Tuning a nanobody against putative VP5

A helical methionine marked the site on the target, putative VP5, where all three binding loops of the starting nanobody met. Nearby lay a phenylalanine and a stretch of strand residues. All contacts and verdicts on binding described here came from predicted structures, and none was measured.

Target sequence: MKYGIYAIFDAVSGVFTAPTIDLADSAAARNFRKMCADAGSMVNFAPADFAIYRIGDFDVETGAITPLSPVMCVLRGSDVKGDENV

Starting nanobody: EVQLVESGGGLVQPGGSLRLSCAASGRTPVFYAMAWYRQAPGKGRELVAGILISRSTKYADSVKGRFTISRDNAKNTLYLQMNSLRPEDTAVYYCAAAKLARMGGRVRDPDSFDYWGQGTLVTVSS

Modelled complex:
């Protein structure tokens, strides 16, 4: 069984968050949408500057980490509905 | 050991201005976010303004248009220009900084900040 490894990228500063593990791209995207909408979050400062990427896979049975090359954009902050108006 | 030291506080008349500075000392990591908080007598600590390494900013509604936060990323120094000061701005002002690992955290949550200064008192009175 493989989980996704995800990190949020700040395109202006050029850095990724520490990675997290999630069951699927849709779960990671849902959490990122919440961060974009949360007035208290750092992502909410300028959601269009951020995107969440799948950067690898994690095998829960073996502990193997397989990087994606290239990393895959799951959702851009610029594409989140109502985020820039919240 | 990282230490944040605020300066520039003092007594000022209503309508006046002050500029606060916060210098980081020691072997400082890269700060993703920095912020000014304040605590007035009898109240909890509240966010005044936050700034990311990108220089994107947010302000509390009570200070918008009057206060300007800025940072010098090379010196790890944070500033707050306070104009049109009012008696209700009287508080101890605290500098706070968050490491890169806190990216994705909440600027309005004091627990999202790794380092805090000791505070500088600002008094606005006639």

Residues were numbered sequentially along each chain, not by an antibody scheme. Each trial made one or two swaps in the template, the best nanobody up to that point.

Trial 1 made Ala101Phe/Arg108Asp in CDR3. Ala101 had no steady partner, and Arg108 rested on target Gly40. Predicted affinity increased, and the variant became the template. Phe101 lay against target Ile8, Asp10, Thr17 and Phe50 and formed a backbone hydrogen bond with Ala18, while Asp108 stayed on Gly40. Binder Tyr32 also gained target Val15, and binder Met103 gained target Ala7 and Thr20. The ring probably filled a largely nonpolar space beyond alanine's reach, although neither swap was tested alone.

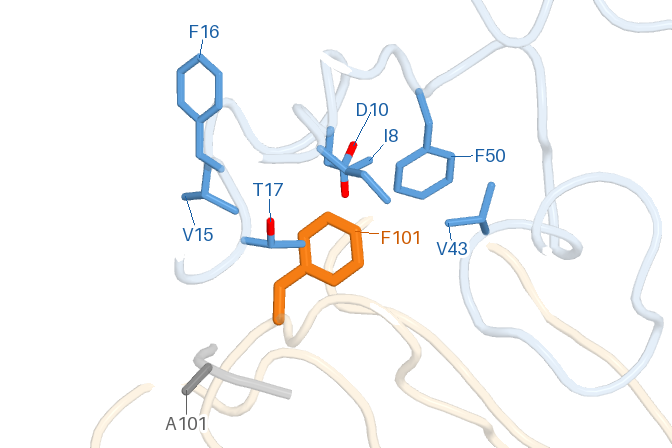
Ala101Phe near target Ile8, Thr17 and Phe50, with the old binder laid onto the new pose, the old side chain gray, the new one orange and target residues blue. Each close-up shows one of several predicted models, with close polar atoms joined by dashes; the text follows the consensus of the predictions, so the two can differ.

Trial 2, Phe101Met, replaced the ring that touched target Ile8, Asp10, Thr17 and Phe50. Predicted affinity was essentially unchanged, and the template kept phenylalanine. Met101 retained target Thr17, Phe50 and the backbone bond to Ala18, trading Ile8 and Asp10 for Met42. A flexible hydrophobic chain could apparently stand in for the ring.

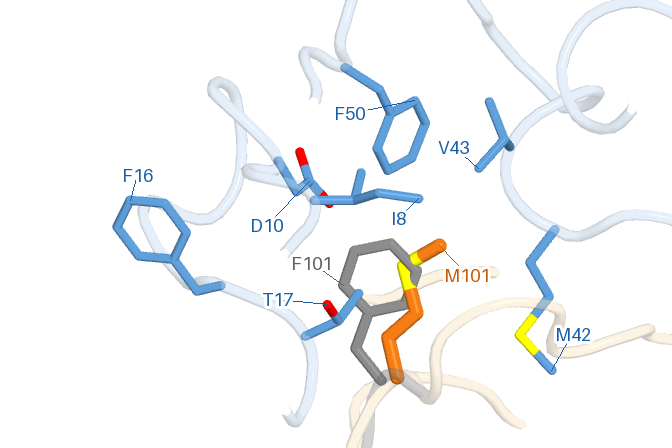
Phe101Met near target Thr17, Met42 and Phe50.

Trial 3 was Leu52Asp/Arg106Tyr. Leu52 in CDR2 lay against target Met42 and Phe45, and Arg106 in CDR3 formed a salt bridge with target Asp38. The modelled interface deteriorated sharply, and no reliable pose emerged. Putting a charge against nonpolar side chains and removing an ion pair could each have contributed.

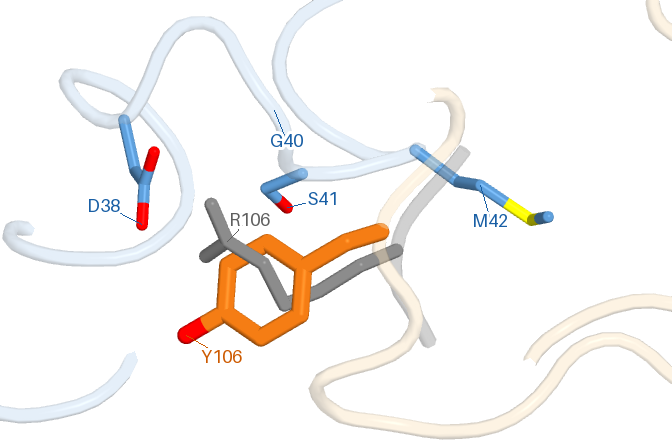
Arg106Tyr near target Asp38 and Gly40.

Trial 4, Val107Leu, lengthened a CDR3 residue that touched target Phe45 and shared a backbone hydrogen bond with Gly40. Predicted affinity decreased greatly. Leucine kept both interactions, but binder Tyr32 lost its packing against target Asp10, as did binder Asp108 against Gly40. The short, beta-branched valine may have seated the loop better, though these modest changes hardly explained so large a drop.

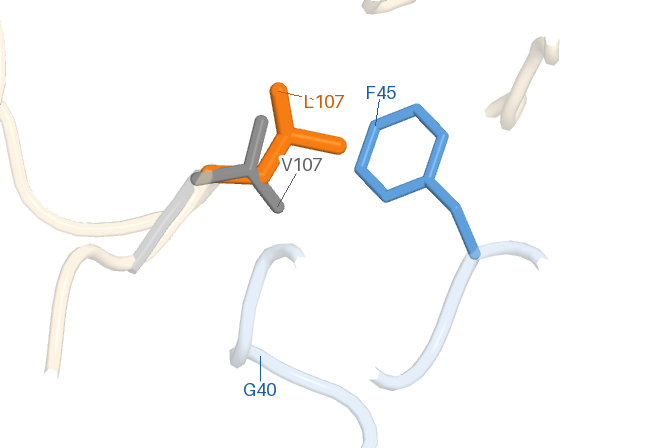
Val107Leu near target Gly40 and Phe45.

Trial 5, Phe101Leu/Val107Leu, altered both the ring on the target strands and the valine on target Phe45. It was far inferior by the score and could not be placed with confidence. Since Val107Leu had been very costly alone, the pair revealed little about leucine at position 101.

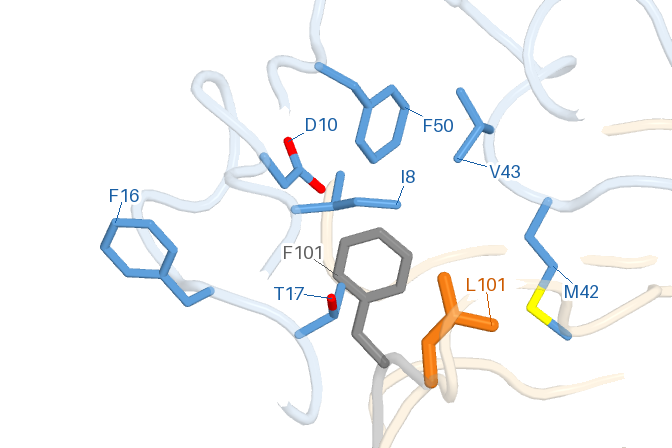
Phe101Leu near target Ile8, Thr17 and Phe50.

In trial 6, Leu52Trp/Arg102Tyr changed the leucine on target Met42 and Phe45 and a CDR3 arginine that only grazed target Thr17. The swaps were predicted to diminish binding severely, leaving no dependable pose. Tryptophan may have been too large for the leucine's place, but its effect could not be separated from the tyrosine's.

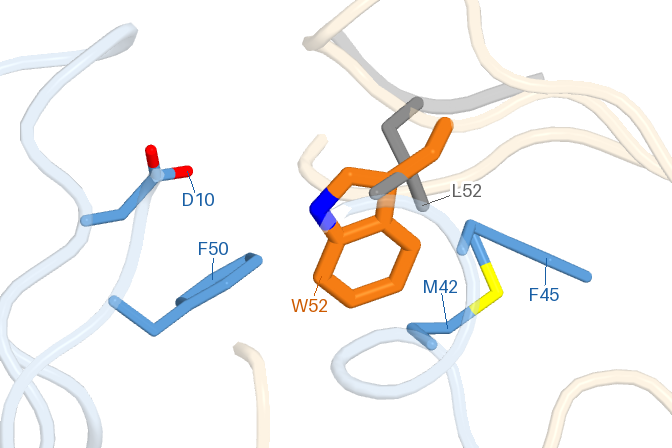
Leu52Trp near target Met42, Phe45 and Phe50.

Trial 7 introduced Gly50Ile/Phe101Tyr. Binder Gly50 in CDR2 just reached target Phe45, while Phe101 covered target Ile8 and Phe50. The modelled interface deteriorated greatly, and the binding geometry became uncertain. Isoleucine could have crowded the target helix, or the tyrosine hydroxyl could have been buried without a partner.

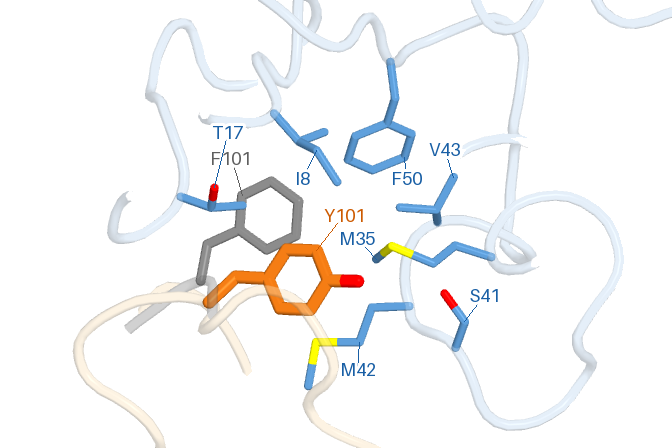
Phe101Tyr near target Ile8, Met35 and Phe50.

Trial 8 tested Tyr32Ser in CDR1. The tyrosine hydrogen-bonded to target Asp10 and lay against Asp10, Val15 and Met42. Predicted affinity decreased steeply, and no convincing complex formed. Serine kept a hydroxyl but presumably lacked both the reach to deliver it and the ring surface to cover the nonpolar neighbours.

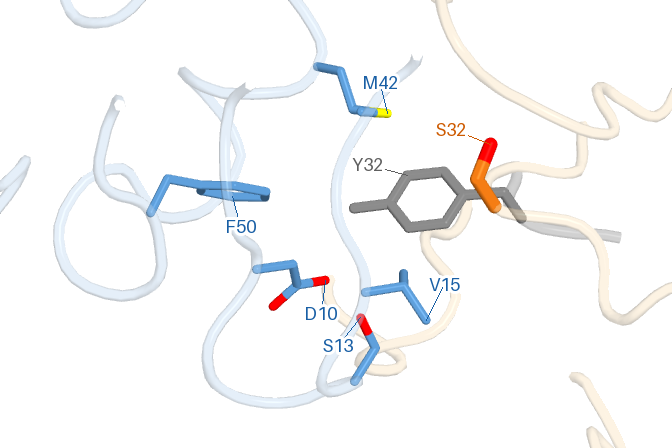
Tyr32Ser near target Asp10, Val15 and Met42.

Trial 9, Arg106Ser, removed the arginine that paired with target Asp38 and rested on Gly40. The variant was inferior by the score. Ser106 made a hydrogen bond to the backbone of target Gly40, which apparently did not repay the lost salt bridge.

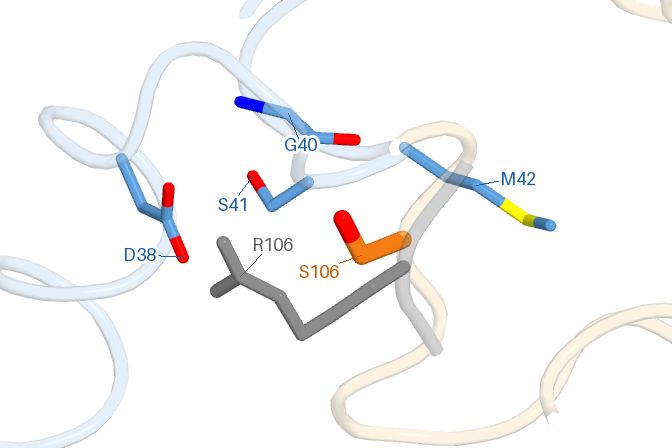
Arg106Ser near target Asp38 and Gly40.

Trial 10 made Ile53Leu in CDR2, where isoleucine only brushed Ser13 in a target loop. The modelled interface improved, and this variant became the template. Leu53 now packed against that serine. Because the two side chains are the same size, the gain probably came from shape, with the branch moved one carbon farther from the backbone.

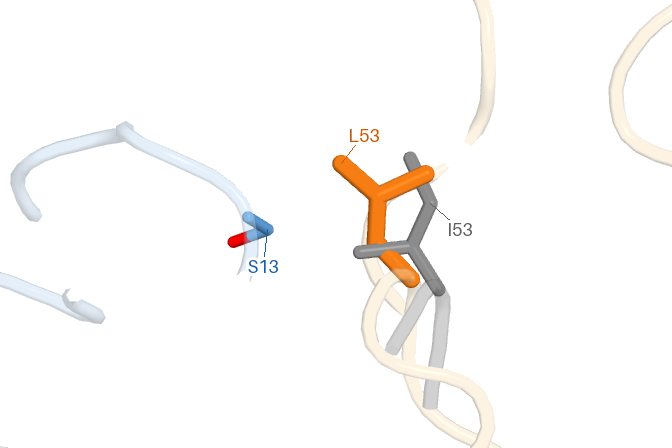
Ile53Leu near target Ser13.

Trial 11, Met103Leu, changed a CDR3 residue nestled among target Ala7, Ile8, Thr17, Thr20 and Met35. Predicted affinity decreased. Leucine lost Ala7 while holding the other partners, suggesting that the longer, unbranched methionine fitted farther into this patch.

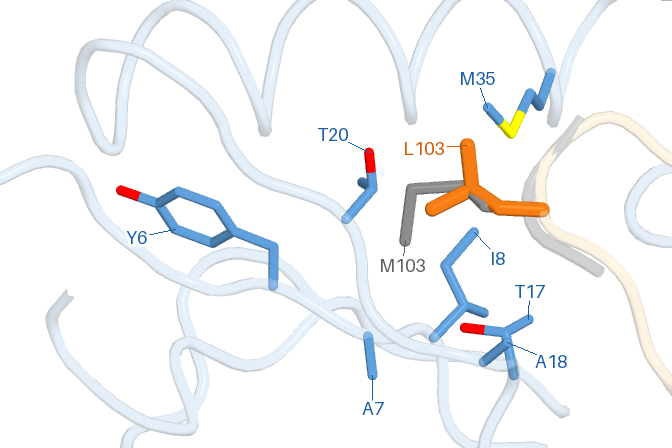
Met103Leu near target Ala7, Ile8, Thr20 and Met35.

Trial 12 was Phe101Ala/Asp108Phe. In this template Phe101 touched target Ile8, Thr17 and Phe50, and Asp108 touched target Gly40. The pair was far inferior by the score and yielded no trustworthy pose. This was consistent with a need for hydrophobic bulk at position 101, although the new ring at 108 might also have interfered.

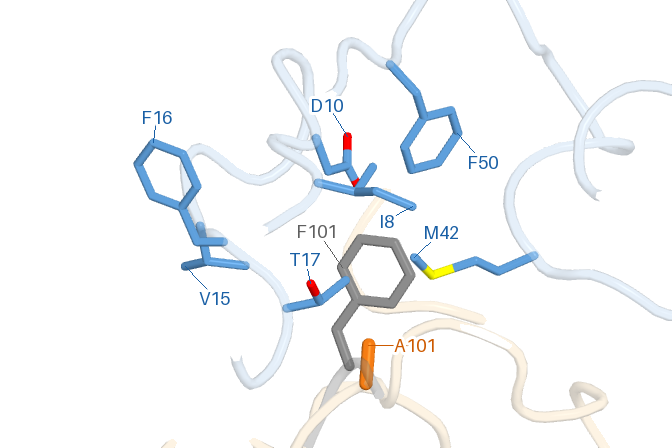
Phe101Ala near target Ile8, Thr17 and Phe50.

Trial 13 brought in Lys58Leu/Arg102Asn. Lys58 in CDR2 hydrogen-bonded to target Asn44 and the Ala39 backbone and lay along Asn44 and Phe45, whereas Arg102 scarcely met target Thr17. The modelled interface deteriorated markedly. Leu58 kept only Phe45, and Asn102 remained peripheral. Binder Phe101 shifted from target Ile8 and Thr17 to Met42, which binder Ala33 no longer touched, and binder Leu100 settled on target Thr17 and Ala18. Loss of the lysine's hydrogen bonds seemed the likelier cause, but it was not isolated.

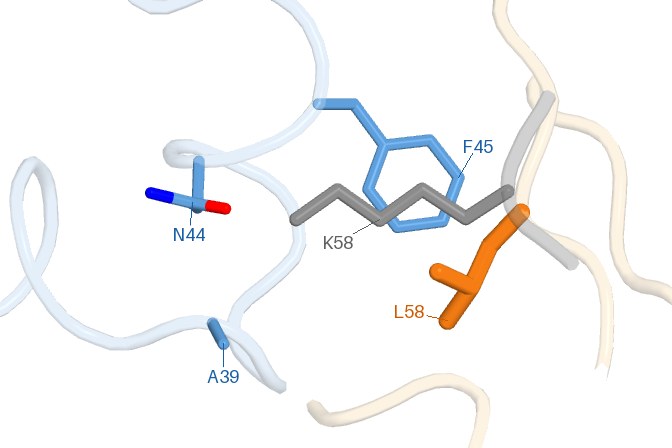
Lys58Leu near target Ala39, Asn44 and Phe45.

In trial 14, Tyr32Thr/Ser56Asp replaced the tyrosine spanning target Asp10, Val15 and Met42 and a CDR2 serine on target Phe45. The swaps were predicted to diminish binding greatly. Thr32 merely skimmed Val15, while Asp56 touched target Phe45 and Ala46 but sat close to Asp49. Binder Phe101 also slipped off target Ile8, Thr17 and Phe50. Both the missing tyrosine ring and repulsion between the aspartates were plausible causes.

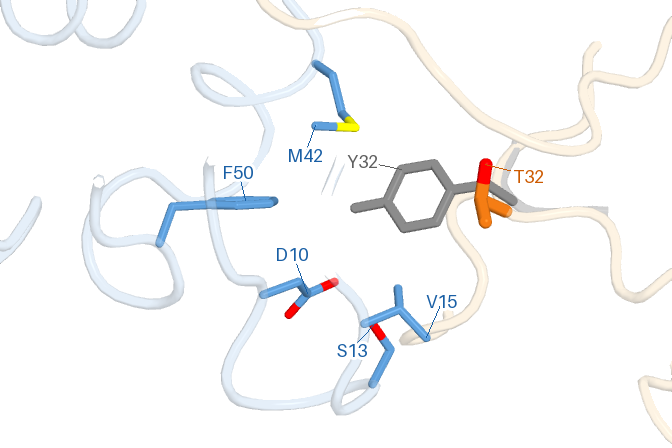
Tyr32Thr near target Asp10, Val15 and Met42.

Trial 15, Leu52Tyr/Gly104Phe, put rings in place of the leucine on target Met42 and Phe45 and a CDR3 glycine in faint contact with target Met35. Predicted affinity decreased sharply, and the pose could not be resolved. Either ring might have lacked room, and the loop may have needed glycine's flexibility.

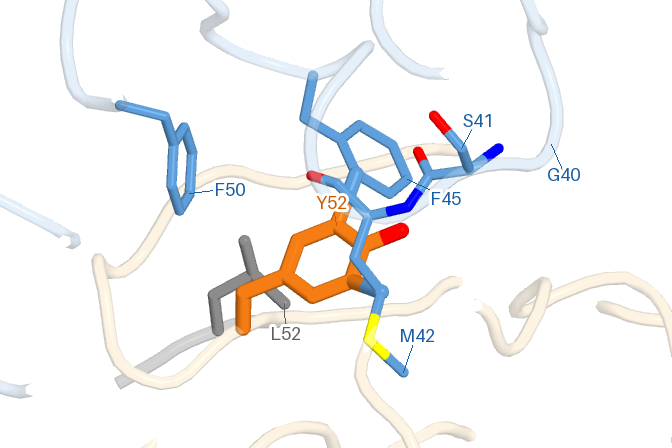
Leu52Tyr near target Met42, Phe45 and Phe50.

Trial 16 repeated Val107Leu, now on the template carrying Leu53, where valine still met target Gly40 and Phe45. Again the variant was far inferior by the score. Leu107 preserved both contacts, and only the packing of binder Asp108 on target Gly40 disappeared. That contact had also gone without penalty in trial 2, so the contacts left the loss unexplained.

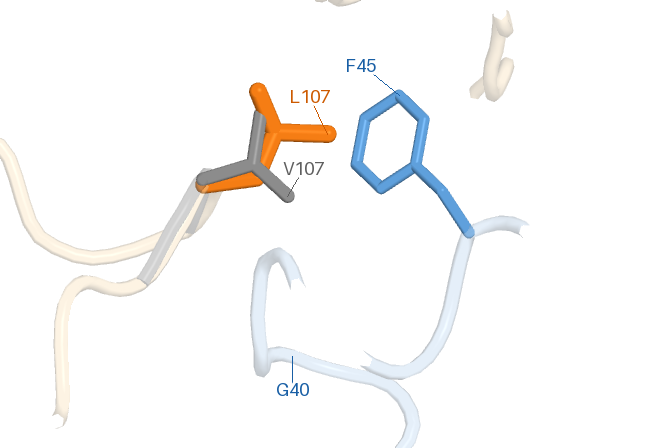
Val107Leu beside target Gly40 and Phe45.

Trial 17, Leu52Tyr/Arg106Gln, changed the leucine against target Met42 and Phe45 and the arginine paired with target Asp38. The modelled interface deteriorated severely, with no credible placement. Glutamine could not form the salt bridge, but losing that bridge had cost less in trial 9, which cast suspicion on the bulk of Tyr52.

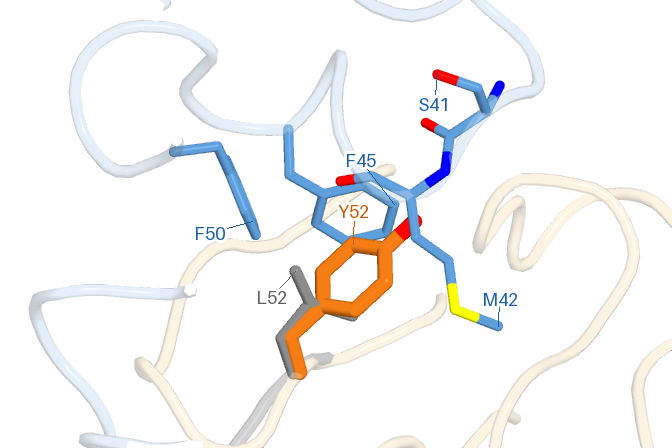
Leu52Tyr near target Met42 and Phe45, with the variant laid onto the earlier design's pose.

The best design overall was the template from trial 10, carrying Ile53Leu/Ala101Phe/Arg108Asp. It was far superior to the starting nanobody by the score, and its interface was predicted with moderate confidence.

Final nanobody: EVQLVESGGGLVQPGGSLRLSCAASGRTPVFYAMAWYRQAPGKGRELVAGILLSRSTKYADSVKGRFTISRDNAKNTLYLQMNSLRPEDTAVYYCAAAKLFRMGGRVDDPDSFDYWGQGTLVTVSS

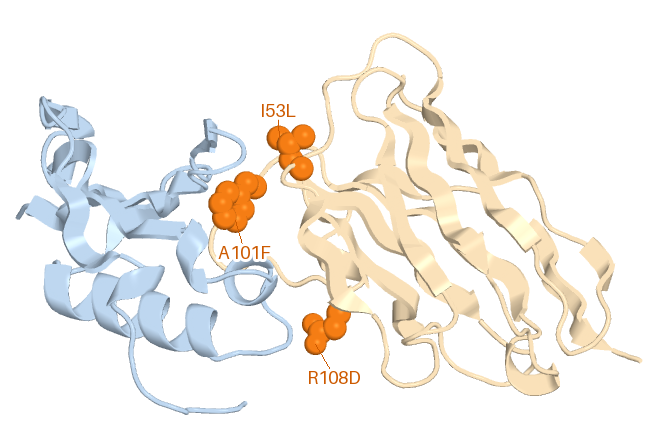
The final complex, with the target pale blue, the binder pale orange and the side chains from Ile53Leu/Ala101Phe/Arg108Asp as orange spheres.

On the target's strands, the predictions favored substantial hydrophobic side chains from the binder: phenylalanine or methionine at 101 against Thr17 and Phe50, and methionine at 103 reaching Ala7. They favored tyrosine at binder position 32, linking target Asp10 to Val15 and Met42, and leucine at 53 against target Ser13. Around target Met42 and Phe45, the preferred binder offered the aliphatic Leu52 and Val107, with backbone hydrogen bonds from Gly105 and Val107. Its Lys58 and Arg106 supplied polar partners for target Asn44 and Asp38.

The predictions argued most directly against serine at binder positions 32 or 106 and leucine at 103 or 107. From paired swaps, and so less certainly, they also disfavored a ring or an acid at 52, alanine at 101, loss of the lysine at 58, an acid at 56 beside target Asp49, and bulk in place of binder Gly50 or Gly104.